The target is a barstar (barnase inhibitor) domain-containing protein from Eubacteriales.

Target sequence: MKKTKEMIIDVADERYLYGFYELLIKQLELPNTTGRNLDGIDDFLEEPWEEDRVVRFINVSKTNDDIRNEIKDVIRMFEHVKEFQNRCGNKFTWTVEQ

Starting binder sequence: DIREQLEEAIEILKELLEEDPDDQDLQVIIIFAKQLLNELDNGADEEELEAVKKDVKNIEVLSDADKKMLIDFVEKVIAHQ

The predicted pose of the binder on its target:
């Protein structure tokens, strides 16, 4: 039985897209060479994992609309990652917590 | 139209990035340009735009030349207001 890795994206103090992408790359445990855009992140996430993963976006009500809108775009990319990882036998899920 | 100029600049920067997708300066410049566009669409006032200039100065990955270019553009946006 695979263990599930929990990844927490706490956006309470994020106000700008640059800081948000730095946080995202760090908390998703991606290399420092990861492109600071959705395509760059997607490239690394669409590699077979050895585990299931859940991402929790927390304190979403405490940030601004720019960050909340960017989270929507990240989740749209996450849907593609979910389809890829499902074909590899891995579950990928997420929650958006106010 | 300053908003249209910014949108055009973003498209040009994305084309340049396609030639070298690993260029982290370009990646960050595009992120900042999108942030500035969002601030314009949200009706950011001069005080908010001045804060954006301060944030540009703190972006460690950007060269001094890139920081100056971004700051000069924000100043152009402020003058347009």

All structures and effects on binding here are computed estimates, untested by experiment.

## Candidate 1: Glu48

What happens when the binder's Glu48, in helix 3, is edited to Asp?

Result: The candidate performs about level with the starting design in silico. The start has no reliable binding pose, and the shorter acid finds no consistent target contact. The start remains the working design.

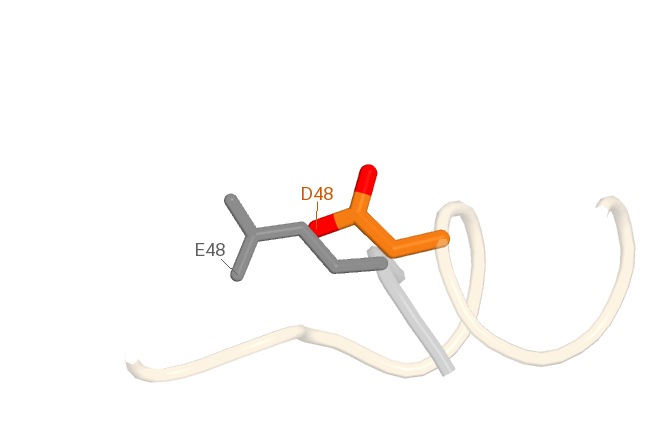
Glu48 to Asp, with the old side chain gray, the new one orange, and no target residue (blue in close-ups) near enough to draw. These views use one predicted model apiece and draw its polar contacts as dashes; a bond that most other predictions lack is treated as absent in the text.

## Candidate 2: Gln35 and Ala51

How does the binder fare with Gln35 to Glu in helix 2 and Ala51 to Glu in helix 3?

Result: It underperforms the working design in silico. With two added negative charges the pose stays uncertain, so contacts cannot explain the decline.

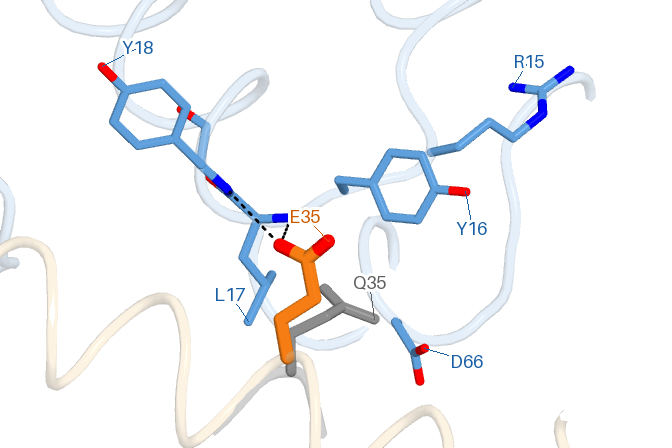
Gln35 to Glu, with target Arg15, Tyr16, Leu17, Tyr18 and Asp66.

## Candidate 3: Gln35 and Asn42

What comes of Gln35 to Arg with Asn42 to Ser, both in helix 2?

Result: This pair underperforms in silico. A positive charge and a smaller polar side chain leave the binder's placement unresolved.

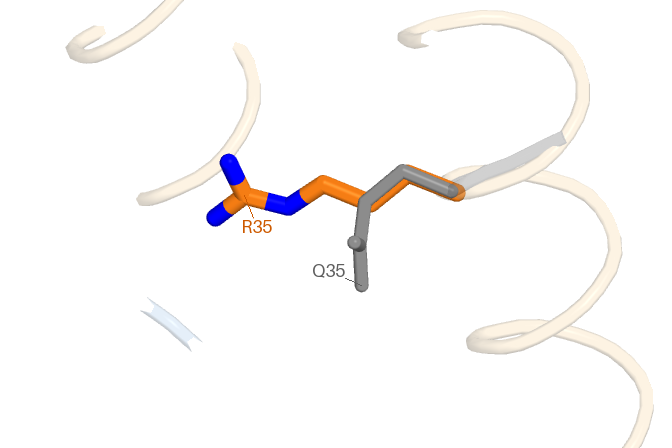
Gln35 to Arg, with the old binder overlaid on the new pose and no target residue within drawing range.

## Candidate 4: Gln35 and Asn38

What is the effect of Gln35 to Val and Asn38 to Leu in helix 2?

Result: In silico, the candidate underperforms. Trading two amides for hydrophobic side chains yields no dependable pose to interpret.

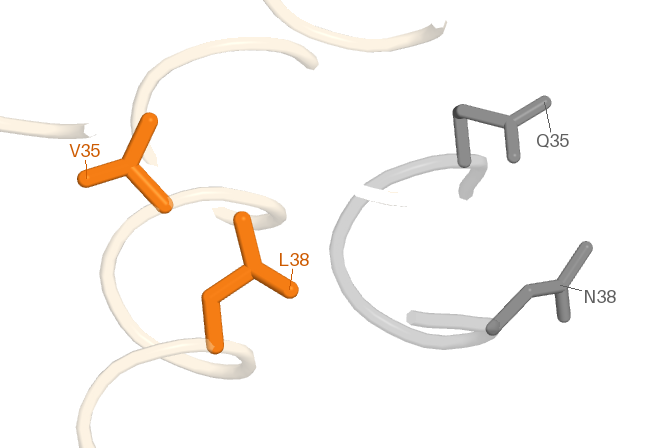
Gln35 to Val and Asn38 to Leu, with the old binder overlaid on the new pose and no target residue nearby.

## Candidate 5: Ile31 and Gln35

How does Ile31 to Met combine with Gln35 to Arg in helix 2?

Result: The combination underperforms in silico, and docking remains uncertain. Every candidate replacing Gln35 has lost ground, but always with a second edit that could be responsible.

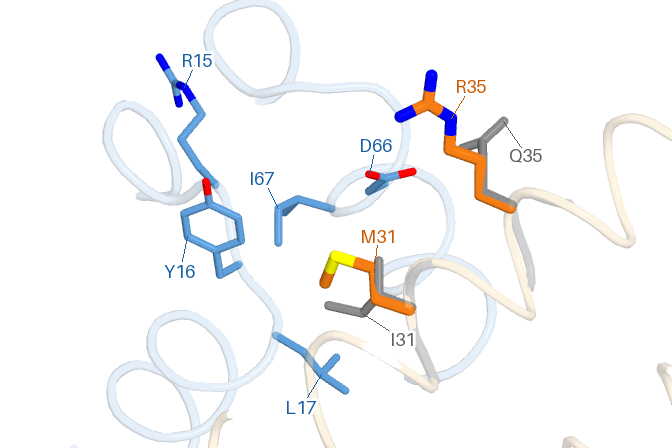
Ile31 to Met and Gln35 to Arg, with the old binder overlaid on the new pose, near target Arg15, Tyr16, Leu17, Asp66 and Ile67.

## Candidate 6: Ile31 and Asn42

What follows from Ile31 to Tyr and Asn42 to Lys in helix 2?

Result: The candidate underperforms in silico. The bulky ring and added charge bring no trustworthy pose, leaving the cause unclear.

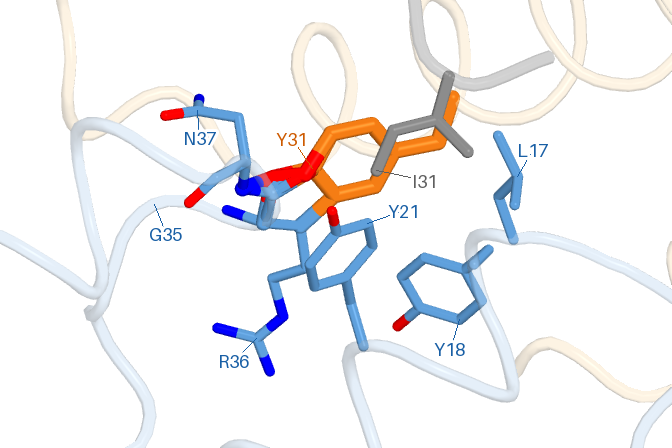
Ile31 to Tyr, with target Leu17, Tyr18, Tyr21, Gly35, Arg36 and Asn37.

## Candidate 7: Ile31

What does Ile31 to Leu do in helix 2?

Result: It outperforms the working design in silico by a wide margin. A defined pose appears, with Leu31 nestled against the target's Leu17, Tyr18, Tyr21 and Arg36. Leucine is the same size as isoleucine but branches farther from the backbone, which probably fits this largely hydrophobic pocket better and also suits a helix. Leu31 is carried forward.

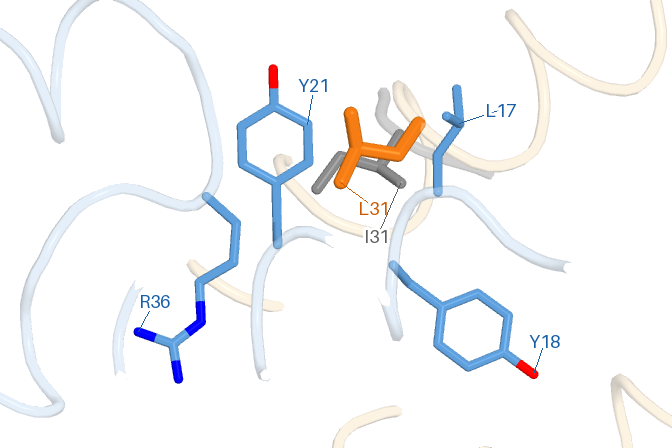
Ile31 to Leu, with target Leu17, Tyr18, Tyr21 and Arg36.

## Candidate 8: Leu31

How does the binder respond to Leu31 to Lys in helix 2?

Result: It underperforms heavily in silico. The pose becomes unreliable again, plausibly because a charged group now replaces hydrophobic packing beside the target's tyrosines and positive Arg36. Leu31 stays.

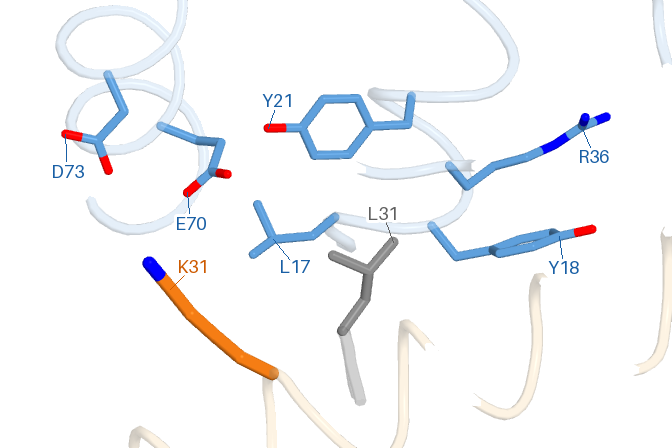
Leu31 to Lys, with target Leu17, Tyr18, Tyr21, Arg36, Glu70 and Asp73.

## Candidate 9: Asn38

What happens with Asn38 to Lys in helix 2?

Result: In silico, this edit underperforms by a large margin. Asn38 only grazes the target's Asp66, and although lysine could pair with that acid, the defined pose is lost. The slight original contact does not explain so large a drop.

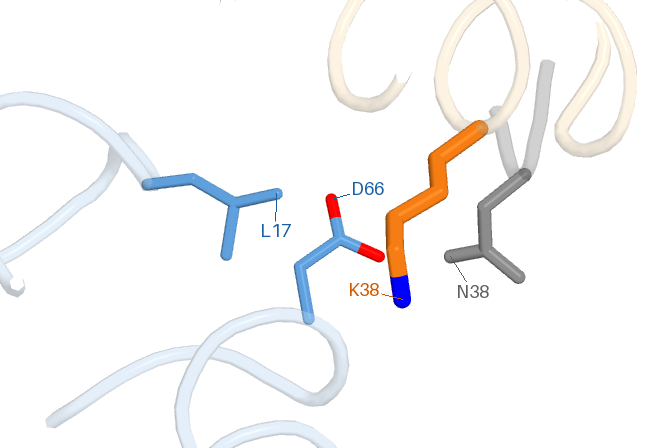
Asn38 to Lys, with target Leu17 and Asp66.

## Candidate 10: Glu39 and Ile59

How do Glu39 to Phe in helix 2 and Ile59 to Val in a loop perform together?

Result: They outperform the working design in silico, and both are kept. Glu39 sits near the like-charged target Asp66, whereas Phe39 rests against target Tyr16. Position 59 touches target Tyr18 either way. Exchanging repulsion for aromatic packing is a likely benefit, though neither edit is isolated.

Elsewhere, the binder's Gln24 gains hydrogen bonds to the backbone of target Thr33 and Thr34, and its Phe32 meets Tyr18. It gives up Leu31's packing on target Leu17, Lys34's salt bridge to target Glu70 and Gln35's hydrogen bond to the target's Arg15 backbone.

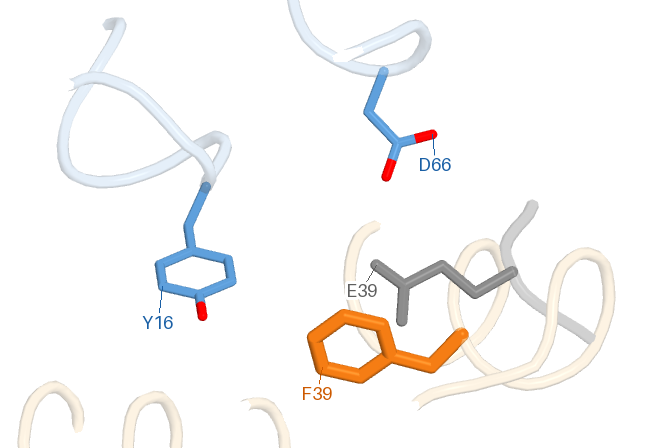
Glu39 to Phe, with target Tyr16 and Asp66.

## Candidate 11: Phe32

What is the effect of Phe32 to Lys in helix 2?

Result: The candidate greatly underperforms in silico. Phe32 lies against the target's Tyr18, and with lysine no reliable pose remains. A flexible, charged chain is apparently a poor substitute for that ring.

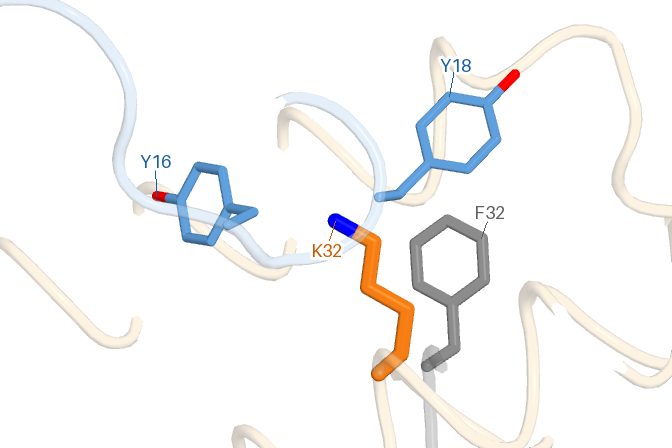
Phe32 to Lys, with target Tyr16 and Tyr18.

## Candidate 12: Leu31 and Val59

What comes of Leu31 to Val in helix 2 with Val59 to Leu in the loop?

Result: The pair underperforms sharply in silico. Val31 touches target Leu17 and Tyr18 instead of Tyr21 and Arg36, while Leu59 still meets Tyr18. The binder's Lys34 regains its salt bridge, but Gln24 loses its bond to target Thr34. Valine, branched near the backbone like isoleucine, may fill the pocket poorly, although Leu59 could contribute.

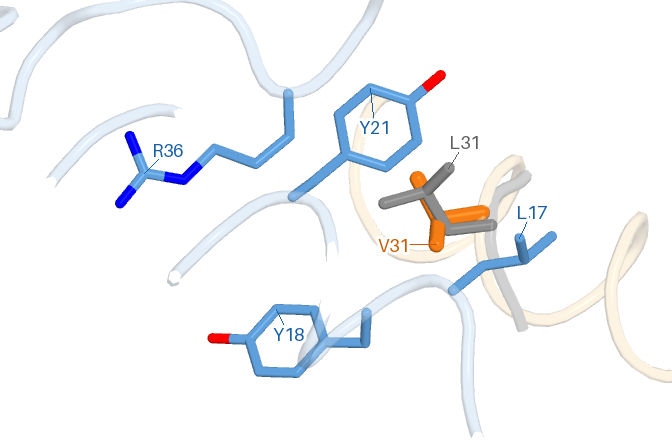
Leu31 to Val, with target Leu17, Tyr18, Tyr21 and Arg36.

## Candidate 13: Glu48 and Asp55

How does the binder fare with Glu48 to Met and Asp55 to Ser in helix 3?

Result: It roughly matches the working design in silico, and neither edit is kept. Both acids only brush target Tyr16. Met48 does the same and Ser55 skims target Tyr18, so little packing changes.

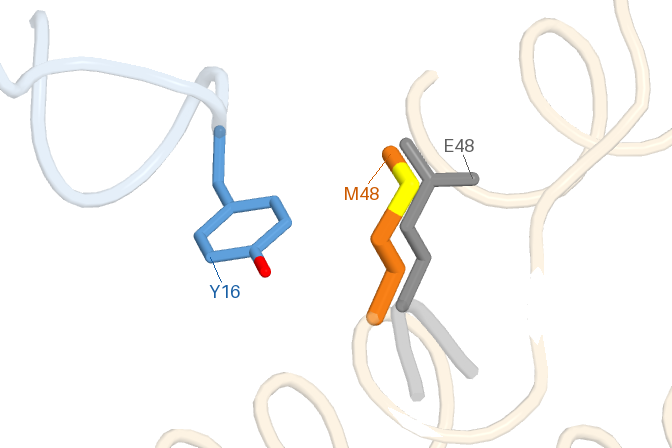
Glu48 to Met, with target Tyr16.

## Candidate 14: Phe39

What does Phe39 to Gln do in helix 2?

Result: Glutamine underperforms phenylalanine in silico. It makes only glancing contact with target Tyr16, and the binder's Ala51 also loses its packing there. New contacts from binder Leu31 to target Leu17 and binder Asp55 to Tyr16 apparently cannot replace the ring.

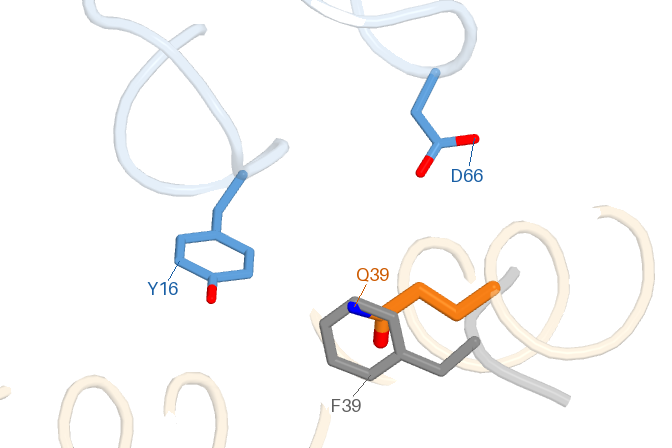
Phe39 to Gln, with target Tyr16 and Asp66.

## Candidate 15: Asn38

What follows from Asn38 to Ile in helix 2?

Result: This candidate outperforms in silico and becomes the working design. Asn38 by now packs against target Asp66, and Ile38 keeps that contact while reaching target Leu17. The binder's Asp55 gains packing on target Tyr18, and Gln35 loses a hydrogen bond to Asp66. Hydrophobic contact with Leu17 may explain why isoleucine suits a site where lysine fares poorly.

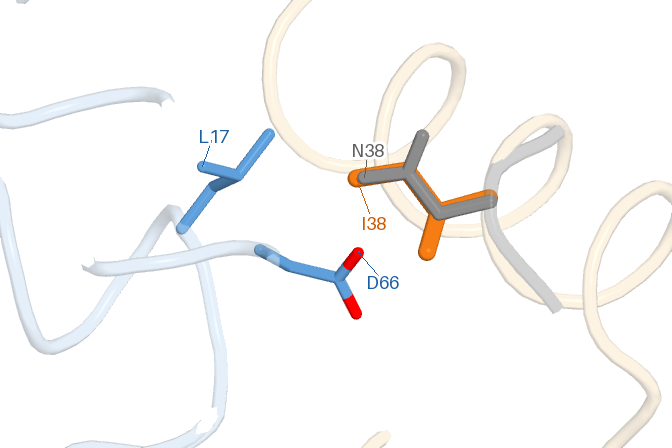
Asn38 to Ile, with target Leu17 and Asp66.

## Candidate 16: Lys34 and Ala51

How does Lys34 to Val in helix 2 combine with Ala51 to Ser in helix 3?

Result: In silico, the combination underperforms markedly. Val34 packs against target Leu17, which Lys34 only grazes, but polar Ser51 largely loses alanine's contact with target Tyr16. The binder also loses Ile38's packing on Leu17 and hydrogen bonds from Gln24 to target Thr33 and Asn42 to target Asp66, while Gln35 regains one to Asp66. These scattered losses may explain the drop, but either edit could cause them.

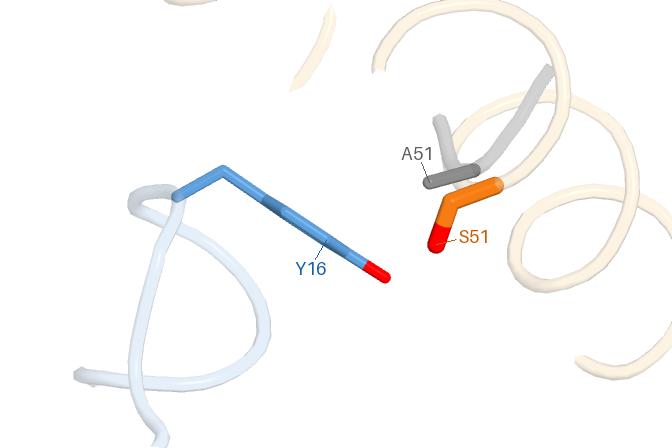
Ala51 to Ser, with target Tyr16.

## Candidate 17: Gln24 and Val59

What happens with Gln24 to Glu in helix 2 and Val59 to Ala in the loop?

Result: Performance is essentially unchanged in silico, and the working design stands. Gln24 hydrogen-bonds to the backbone of target Asn32, Thr33 and Thr34, whereas Glu24, lacking the amide donor, just skims Thr33. Ala59 still meets target Tyr18. Those bonds may be dispensable, unless Ala59 offsets their loss.

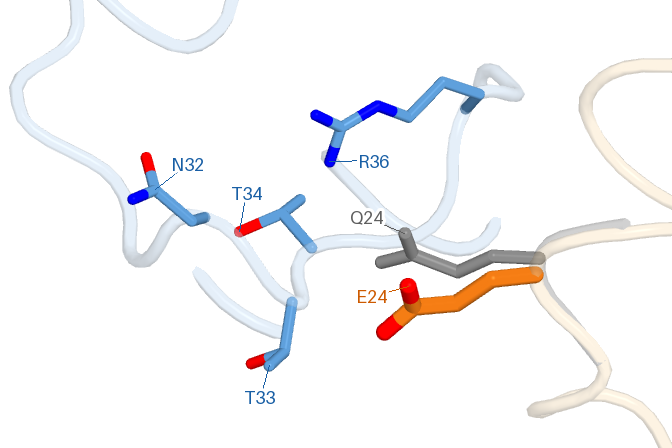
Gln24 to Glu, with target Asn32, Thr33, Thr34 and Arg36.

## Candidate 18: Phe39

How does the binder respond to Phe39 to Val in helix 2?

Result: It underperforms by a wide margin in silico. Val39 loses the ring's contact with target Tyr16 and finds no lasting replacement. The binder's Asn42, Val52 and Asp55 also lose their contacts with target Asp66, Tyr16 and Tyr18, respectively. Together with Gln39, this suggests the position needs both reach and a broad nonpolar face.

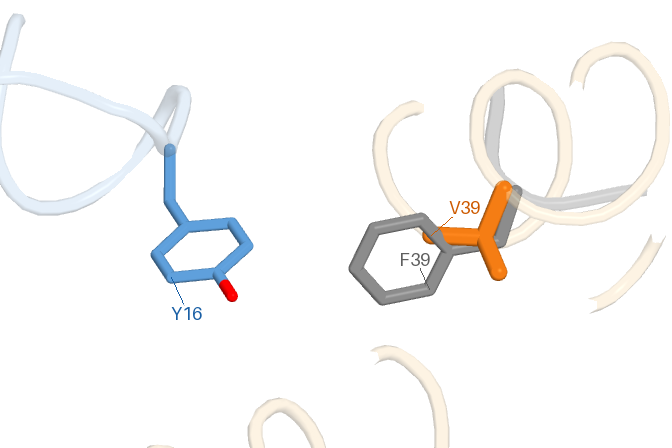
Phe39 to Val, with target Tyr16.

## Candidate 19: Lys34 and Asp55

What is the effect of Lys34 to Arg in helix 2 with Asp55 to Met in helix 3?

Result: The pair outperforms the working design in silico, and both edits are kept. Where Lys34 only brushes target Leu17, Arg34 packs against it and forms a salt bridge with target Glu70. Position 55 trades an acid against target Tyr18 for a nonpolar chain against Tyr16. Both changes look chemically favorable, but their shares cannot be separated.

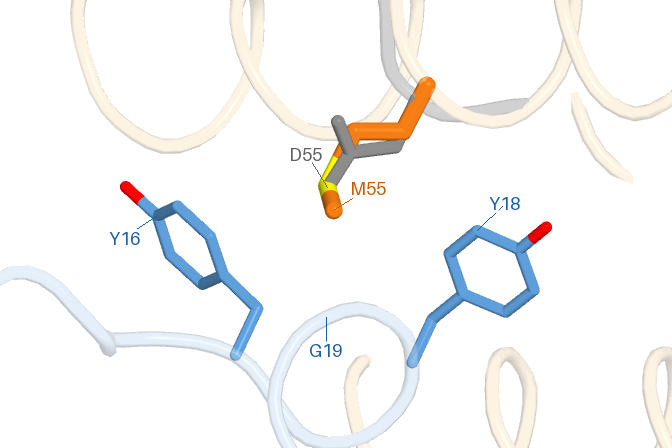
Asp55 to Met, with target Tyr16, Tyr18 and Gly19.

## What the target wants

Candidate 19 is the best design overall, far outperforming the start in silico with a confidently predicted interface. It carries Ile31 to Leu, Lys34 to Arg, Asn38 to Ile, Glu39 to Phe, Asp55 to Met and Ile59 to Val.

Final binder sequence: DIREQLEEAIEILKELLEEDPDDQDLQVIILFARQLLIFLDNGADEEELEAVKKMVKNVEVLSDADKKMLIDFVEKVIAHQ

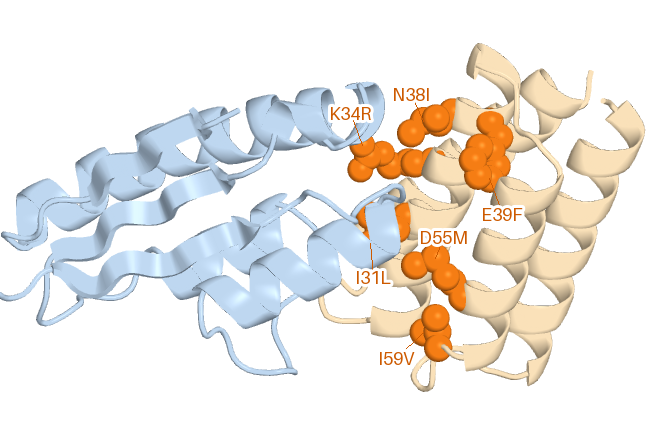
The final complex, with the target pale blue, the binder pale orange and side chains that differ from the start as orange spheres.

The predictions favor hydrophobic cover for the target's Tyr16, Leu17 and Tyr18, supplied mainly by the binder's helix 2. Single edits support leucine at binder position 31 against Tyr18, Tyr21 and Arg36, phenylalanine at 32 against Tyr18, isoleucine at 38 against Leu17, and phenylalanine at 39 against Tyr16. Helix 3 adds packing around Tyr16, including Ala51, Val52 and Met55, while position 59 reaches Tyr18 with aliphatic side chains of several sizes.

Polar contacts complete the modeled interface, though their individual value is less certain. The binder's Arg34 pairs with target Glu70, its Asn42 bonds to target Asp66, and its Gln24, Gln27 and Gln35 bond to the target's backbone.

The predictions disfavor lysine at binder positions 31, 32 and 38, isoleucine at 31, and glutamine or valine at 39. Paired edits also suggest avoiding valine at 31 and an acid at 39, next to the target's Asp66.